Scientist: How does a nanobody grip a surface where charged side chains, which favor water, lie among aromatic rings? That is the problem at this site on a helix-turn-helix domain-containing protein from Nocardiopsaceae. Numbering is sequential along each chain, with no antibody scheme.

The target is: MRATAQLDPSGAAPDKTSLRQRSASQLWSVHETAAYLCVPEKTLYRWRYMETGPPSHRVGRYVRYVPDEVHAWVLQQP

The starting binder is: QVQLVESGGGLVQAGGSLRLSCAASGRTSSINEMGWFRRAPGKEREFVATIILSFDATFYTDSVKGRFTISRDHAKNTVSLQMNSLRPEDTAVYYCAAAGGDGDLKYEDLVDYWGQGTRVTVSA

Backbone model:
């Protein structure tokens, strides 16, 4: 990095990229999934009960979503 | 932690009505869903109805839709099941069930707390 303030060999700000990659590789909560899909949390709850909506997984007493599975589900919607 | 106590069971003729109640006590702030399962003689326990406490959303198994209504009393931590147009096949022990976290009472193995059950007998 010639500018003393920036080591920029990767181009984009590494912290933003790392956060996005980490968020995309982590399991999502009901809250995070609802935010991504722009729907109310209760919609995810209703979909799970009706056995529709994006795939979900139970981890203990909580429900988690795999981001790639949610993305794939979105692409299958009309 | 959480205790569930059912009441309201009994003997009723076909076509009649009964109202079951389930009172929750203890660490009730940890529950987000309450509902009912039933076990008929010689059969496995099956889901009947549930209410999601955060949204008051309700779900029913197909055989009771239009006849049973689940409701809750926000002031008393009580969930009730109004059972109308009862049929002999509704005869069972009815169990109150509750779950915390994200819930999912449709599935028995995901229930966190059970009541001891109340017997409902519907005679022909």
């Amino acid at each position: 990095m010639r500018a003393t303030a920036q080591l920029d060999p990767s181009g984009a700000a590494p912290d933003k990229t790392s956060l996005r990659q980490r968020s995309a590789s982590q399991l999502w909560s009901v809250h995070e999934t609802a935010a991504y899909l722009c729907v109310p949390e209760k919609t995810l709850y209703r979909w799970r009960y009706m056995e529709t909506g994006p795939p979900s997984h139970r981890v203990g007493r909580y429900v988690r979503y795999v981001p790639d599975e949610v993305h794939a589900w979105v692409l299958q919607q009309p | 932690q959480v205790q569930l106590v059912e009441s309201g069971g009994g003997l009723v003729q076909a076509g009649g009505s009964l109202r079951l109640s389930c009172a929750a006590s203890g660490r009730t702030s940890s529950i987000n869903e309450m509902g009912w399962f039933r076990r008929a003689p010689g059969k496995e326990r099956e889901f009947v109805a549930t209410i999601i406490l955060s949204f008051d959303a309700t779900f029913y198994t197909d055989s009771v839709k239009g006849r049973f209504t689940i409701s809750r009393d926000h002031a008393k931590n009580t969930v009730s099941l109004q059972m109308n147009s009862l049929r002999p096949e509704d005869t069972a022990v009815y169990y109150c069930a509750a779950a915390g976290g994200d819930g999912d009472l449709k599935y028995e193995d995901l229930v966190d707390y059970w009541g001891q059950g109340t017997r409902v007998t519907v005679s022909a």

Colleague: Every structure and effect on binding here is computed rather than measured.

Scientist: The first round is A57L, in the binder's CDR2 loop, where alanine has no lasting target contact. Does it cost us any binding?

Colleague: No, it gains predicted binding. L57 rests against target K42, probably using its extra reach to cover the lysine's hydrocarbon stem. The edit is kept.

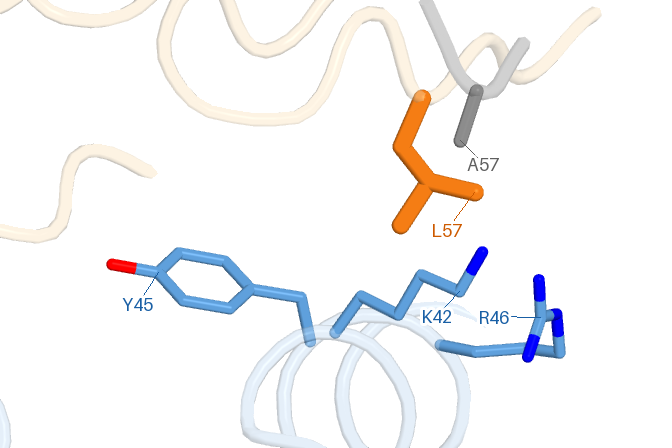
A57L beside target K42, Y45 and R46, with the old side chain gray, the new one orange and target residues blue. The close-ups each come from a single predicted structure, whose polar contacts are dashed; the description keeps to bonds found in a majority of the models.

Scientist: In CDR3, G101 grazes target R61 and Y62, and D112 grazes R61. Should G101Q with D112Y be avoided?

Colleague: Yes, predicted binding drops sharply. Q101 hydrogen-bonds to target E41 and Y112 lies against R61, but binder D102 loses hydrogen bonds to target Y45 and R61. The loop seems to rearrange unfavorably, though neither edit can be singled out.

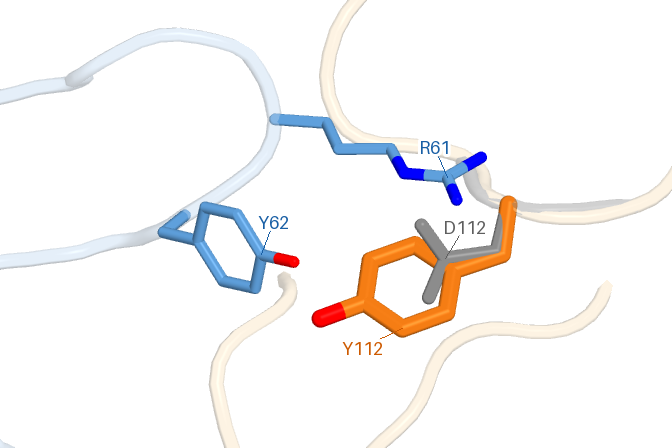
D112Y near target R61 and Y62, with the old binder laid onto the new pose.

Scientist: F59 in CDR2 touches target R46 and Y49. Rank F59Q against the running best: which binds more strongly?

Colleague: The running best, by a wide predicted margin. Q59 still meets Y49 but loses R46, suggesting that a slim, polar amide cannot replace the broad ring.

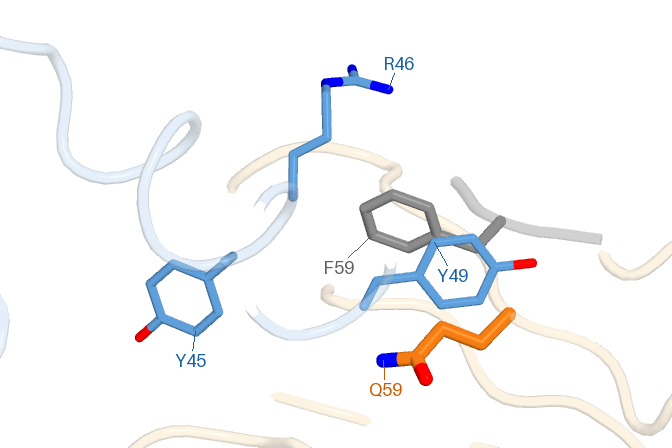
F59Q with target Y45, R46 and Y49.

Scientist: F55 in CDR2 sits against target E41, K42 and Y45. Does F55L cost us anything?

Colleague: No, modelled binding improves, and the edit stays. L55 retains K42 and Y45, while binder L57 now reaches Y45 too. The smaller side chain may let the loop settle closer.

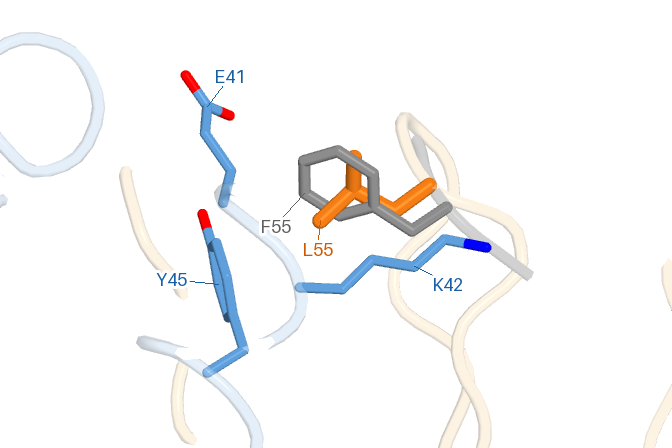
F55L with target E41, K42 and Y45.

Scientist: Should L55Y, replacing that leucine on target K42 and Y45, be avoided?

Colleague: Yes, predicted binding falls. Tyrosine keeps both contacts and even hydrogen-bonds to target E41. As with phenylalanine, a ring seems to fit less well than leucine.

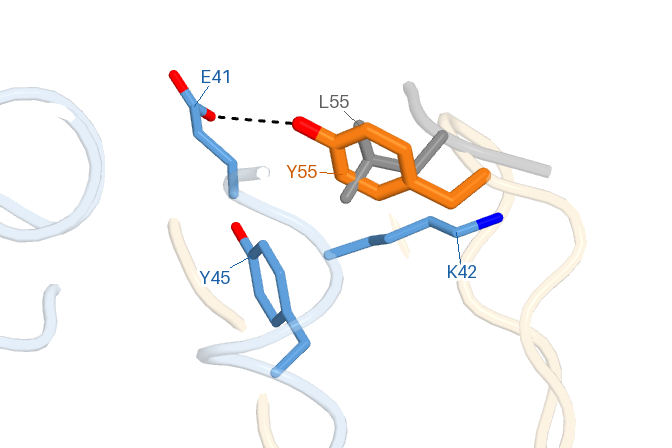
L55Y beside target E41, K42 and Y45.

Scientist: Binder L55 touches target K42 and Y45, while F59 covers target Y45, R46 and Y49. How does L55K with F59L rank against the running best?

Colleague: The running best is predicted to bind far more strongly. The variant cannot be placed reliably, so contacts offer no explanation, and either edit could be responsible.

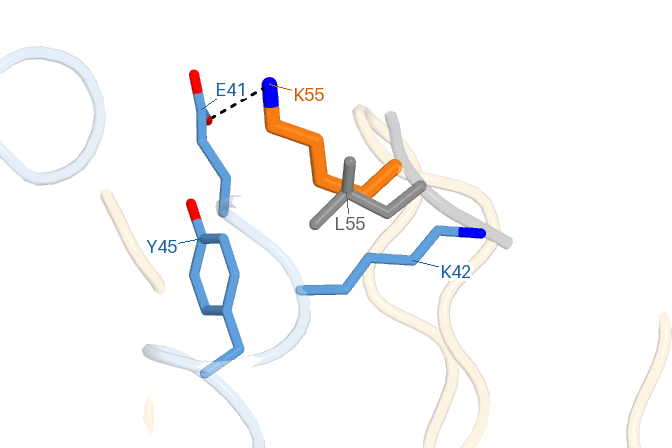
L55K with target E41, K42 and Y45.

Scientist: In CDR3, D102 forms a salt bridge with target R64, touches Y62, and hydrogen-bonds to Y45 and the backbones of R61 and V63. Binder G103 bonds through its backbone to target R58. Does D102N with G103V cost us binding?

Colleague: Yes, the predicted loss is large, and no trustworthy bound arrangement emerges. This round cannot separate lost charge from added bulk.

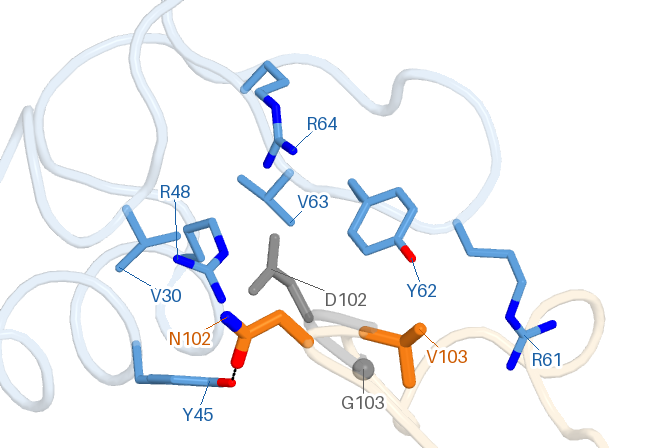
D102N and G103V amid target Y45, R61, V63 and R64.

Scientist: Should D102N alone be avoided, replacing the aspartate paired with target R64?

Colleague: Yes, computed binding again drops steeply, with the pose uncertain. Asparagine is about the same size but neutral, and swaps a hydrogen-bond acceptor for a donor, so the carboxylate itself probably matters.

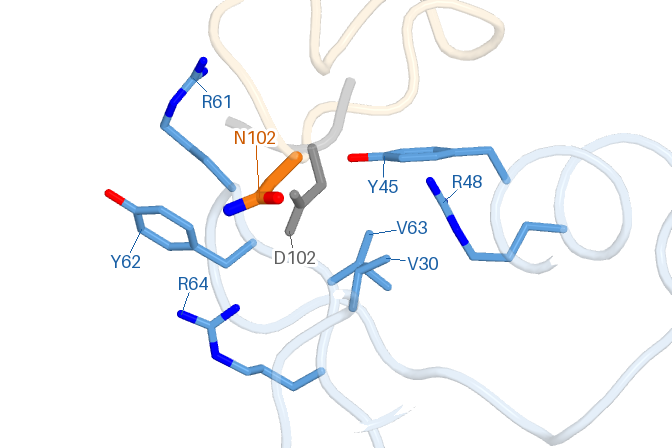
D102N amid target Y45, R61, V63 and R64.

Scientist: G100 in CDR3 only brushes target R61. Which binds more strongly, G100E or the running best?

Colleague: Neither; they look equivalent in the predictions. E100 forms a salt bridge with R61, perhaps only repaying the cost of shedding water. Glycine stays.

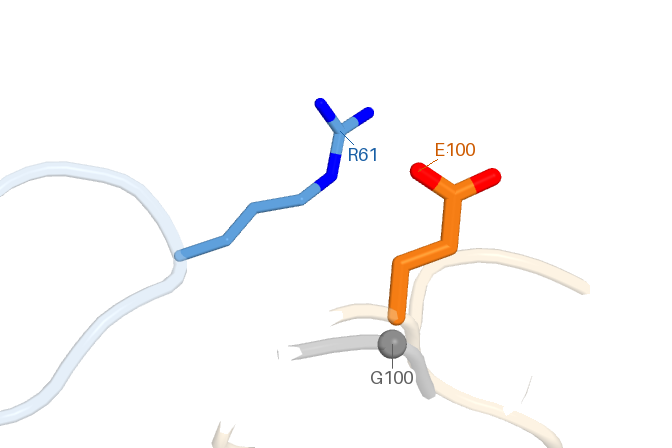
G100E beside target R61.

Scientist: K106 in CDR3 pairs with target E51, lies against Y49 and hydrogen-bonds to its backbone. Does K106R cost us anything?

Colleague: Yes, much predicted binding is lost. Arginine still touches Y49 but loses the salt bridge and hydrogen bond, and binder F47 parts from Y49. The wider tip apparently cannot reproduce lysine's geometry.

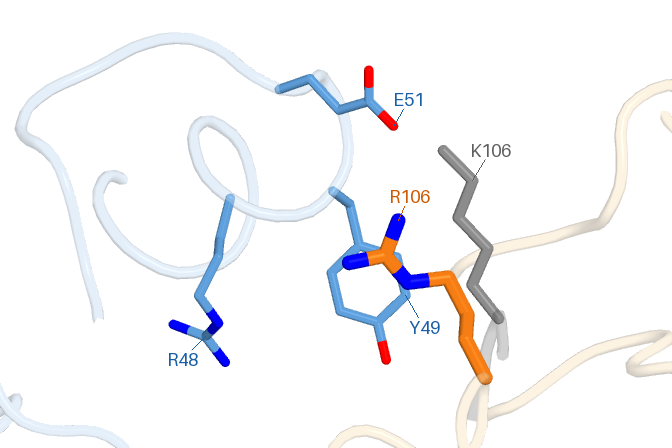
K106R with target R48, Y49 and E51.

Scientist: Back to binder D102, which bonds to target Y45, R61, V63 and R64. Should D102E be avoided?

Colleague: Yes, modelled binding falls a long way. Glutamate keeps the salt bridge and backbone bonds but loses the bond to Y45. Charge alone seems insufficient, and the extra carbon may strain the fit.

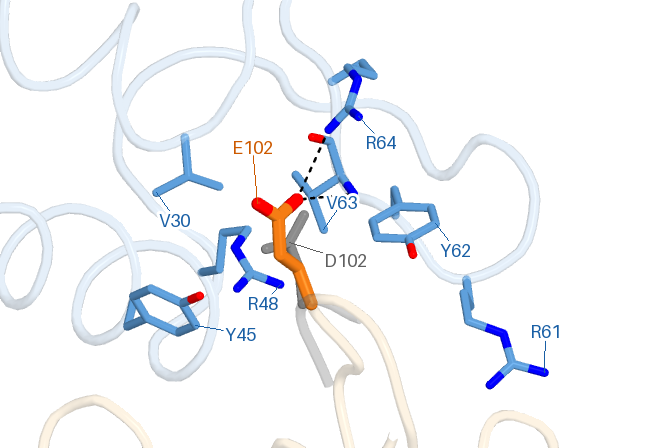
D102E among target V30, Y45, R61, V63 and R64.

Scientist: In CDR3, the G103 backbone bonds to target R58, which binder D104 only skims. Rank G103A with D104L against the running best.

Colleague: The variant is predicted to be stronger, and both edits carry forward. A103 makes only glancing contacts, L104 settles against target R48 and Y49, and binder D102 gains target V30. Added nonpolar contact is a plausible reason, but neither edit is isolated.

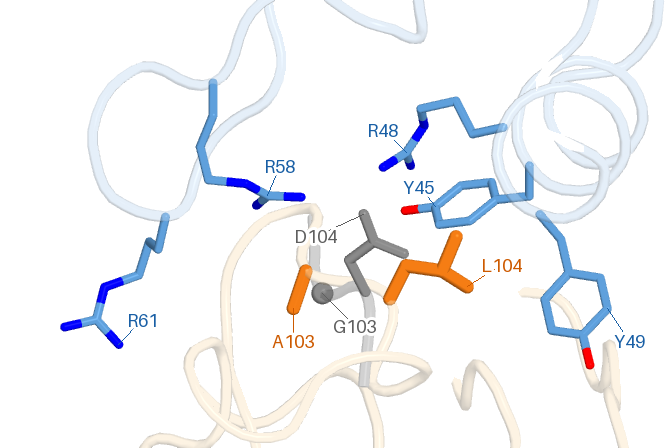
G103A and D104L with target R48, Y49, R58 and R61.

Scientist: Binder A103 now just brushes target R48, R58 and R61. Does A103D cost us binding?

Colleague: Yes, a great deal in the prediction. D103 forms a salt bridge with R58, but binder L55, D102 and L104 lose target E41, V30 and R48, respectively. The new pairing may pull the binder out of position.

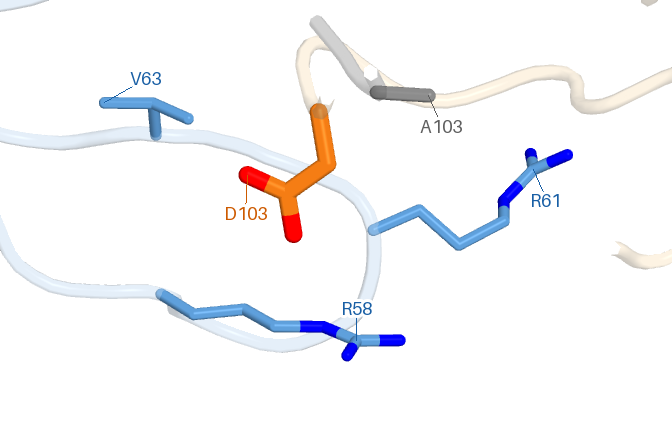
A103D with target R58, R61 and V63.

Scientist: L110 in CDR3 leans on target R58. Should L110W be avoided?

Colleague: No, it boosts predicted binding and joins the running best. W110 spans target R58, R61 and V63, and the backbone of binder D109 bonds to R58. The broad indole probably suits both flat arginine groups and nonpolar valine.

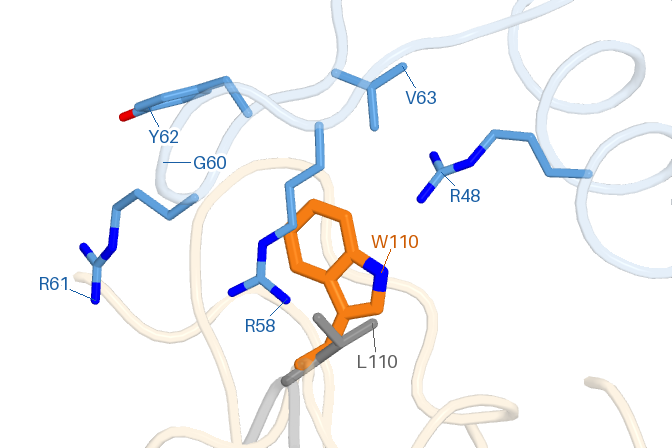
L110W with target R58, R61 and V63.

Scientist: Y107 in CDR3 lies against target E51 and hydrogen-bonds to it and to the target's R48 backbone. How does Y107T rank against the running best?

Colleague: Their predicted binding is about equal, although threonine makes no persistent target contact. The contacts don't explain that tolerance. Tyrosine stays.

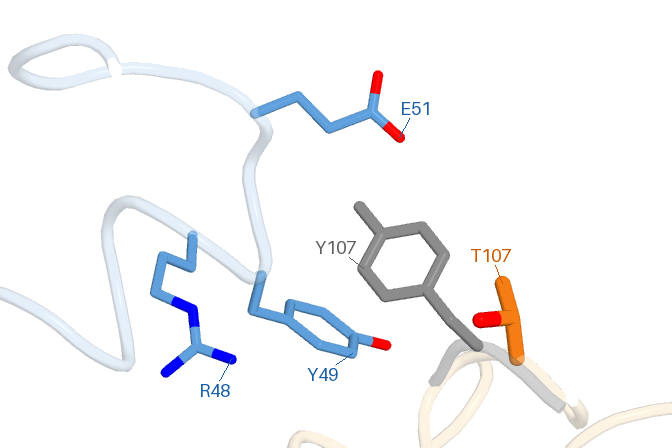
Y107T with target R48, Y49 and E51.

Scientist: Does W110D, replacing the ring across target R58, R61 and V63, cost us anything?

Colleague: Yes, computed binding weakens. Aspartate forms a salt bridge with R58 but gives up R61 and V63. Coverage seems worth more here than a complementary charge.

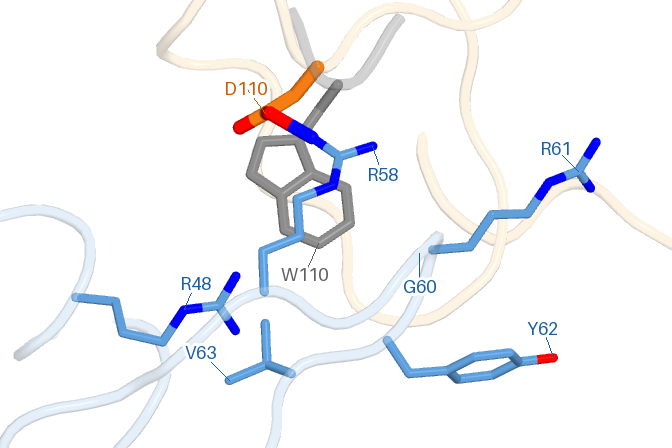
W110D beside target R58, R61 and V63.

Scientist: Binder D102 bonds to target R48, R61, V63 and R64, and W110 covers target R58, R61 and V63. Should D102W with W110Q be avoided?

Colleague: Yes, predicted binding drops heavily. W102 touches target V30, Y45 and V63 but loses the salt bridge and the bonds to the target's backbone, while Q110 holds only R58. Either loss could contribute.

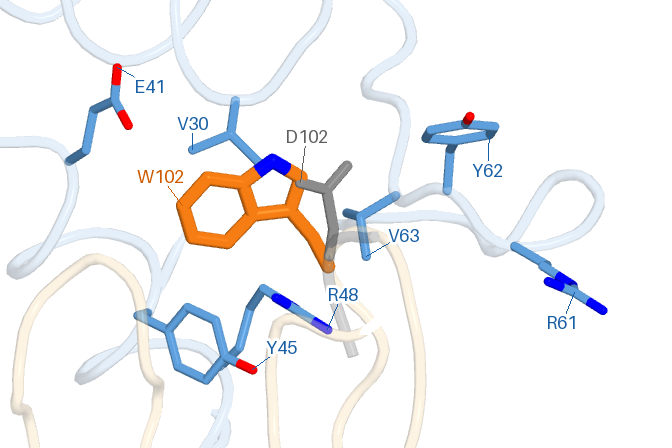
D102W among target V30, Y45, R48 and V63.

Scientist: I52 in CDR2 rests on target Y45. Which binds more strongly, I52E or the running best?

Colleague: The prediction favors the running best by far. E52 still touches Y45, but binder L55 loses target E41 and Y45. Partly burying a charge against the ring is probably costly.

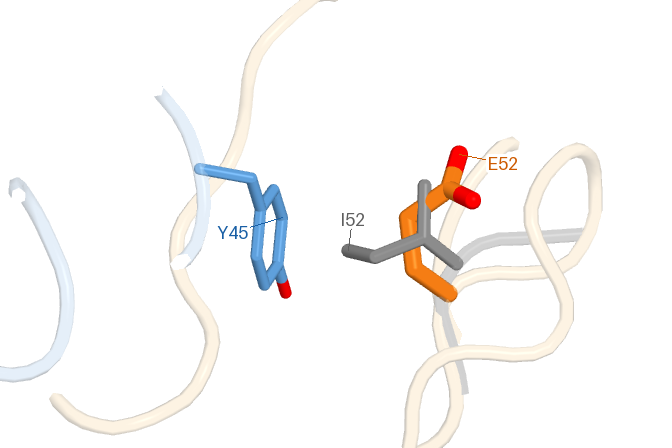
I52E beside target Y45.

Scientist: Which design is best overall?

Colleague: The one carrying F55L, A57L, G103A, D104L and L110W. It is predicted to bind far better than the start, with a confidently modelled interface.

Its sequence is: QVQLVESGGGLVQAGGSLRLSCAASGRTSSINEMGWFRRAPGKEREFVATIILSLDLTFYTDSVKGRFTISRDHAKNTVSLQMNSLRPEDTAVYYCAAAGGDALLKYEDWVDYWGQGTRVTVSA

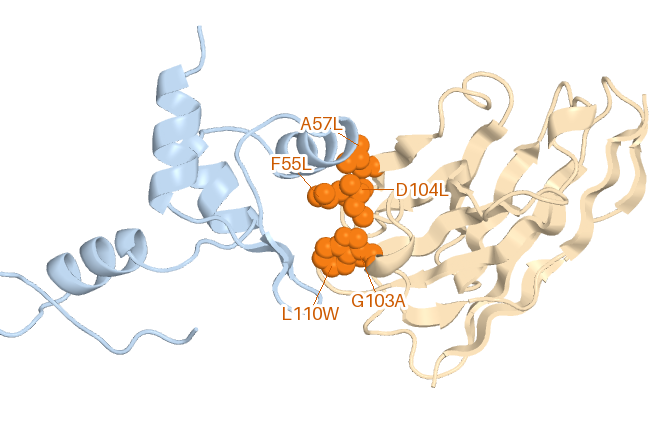
The whole final complex, with the target pale blue, the binder pale orange and side chains that differ from the start as orange spheres.

Scientist: So what does this target want from a binder?

Colleague: The predictions favor two precisely fitted charges in CDR3: aspartate at 102, facing target R64 and the nearby backbone, and lysine at 106, facing target E51 and Y49. Around them they favor nonpolar contact. In CDR2, I52, leucines at 55 and 57, and the F59 ring cover the target helix bearing K42, Y45 and Y49. In CDR3, tryptophan at 110 spreads over target R58, R61 and V63, while L104, favored together with A103, meets target R48 and Y49.

They argue against even close substitutes at binder 102 and 106, rings at 55, glutamine at 59, and acids at 52, 103 or 110. Although the site is rich in arginine, none of the acids introduced at 100, 103 or 110 improves predicted binding, despite each forming a salt bridge.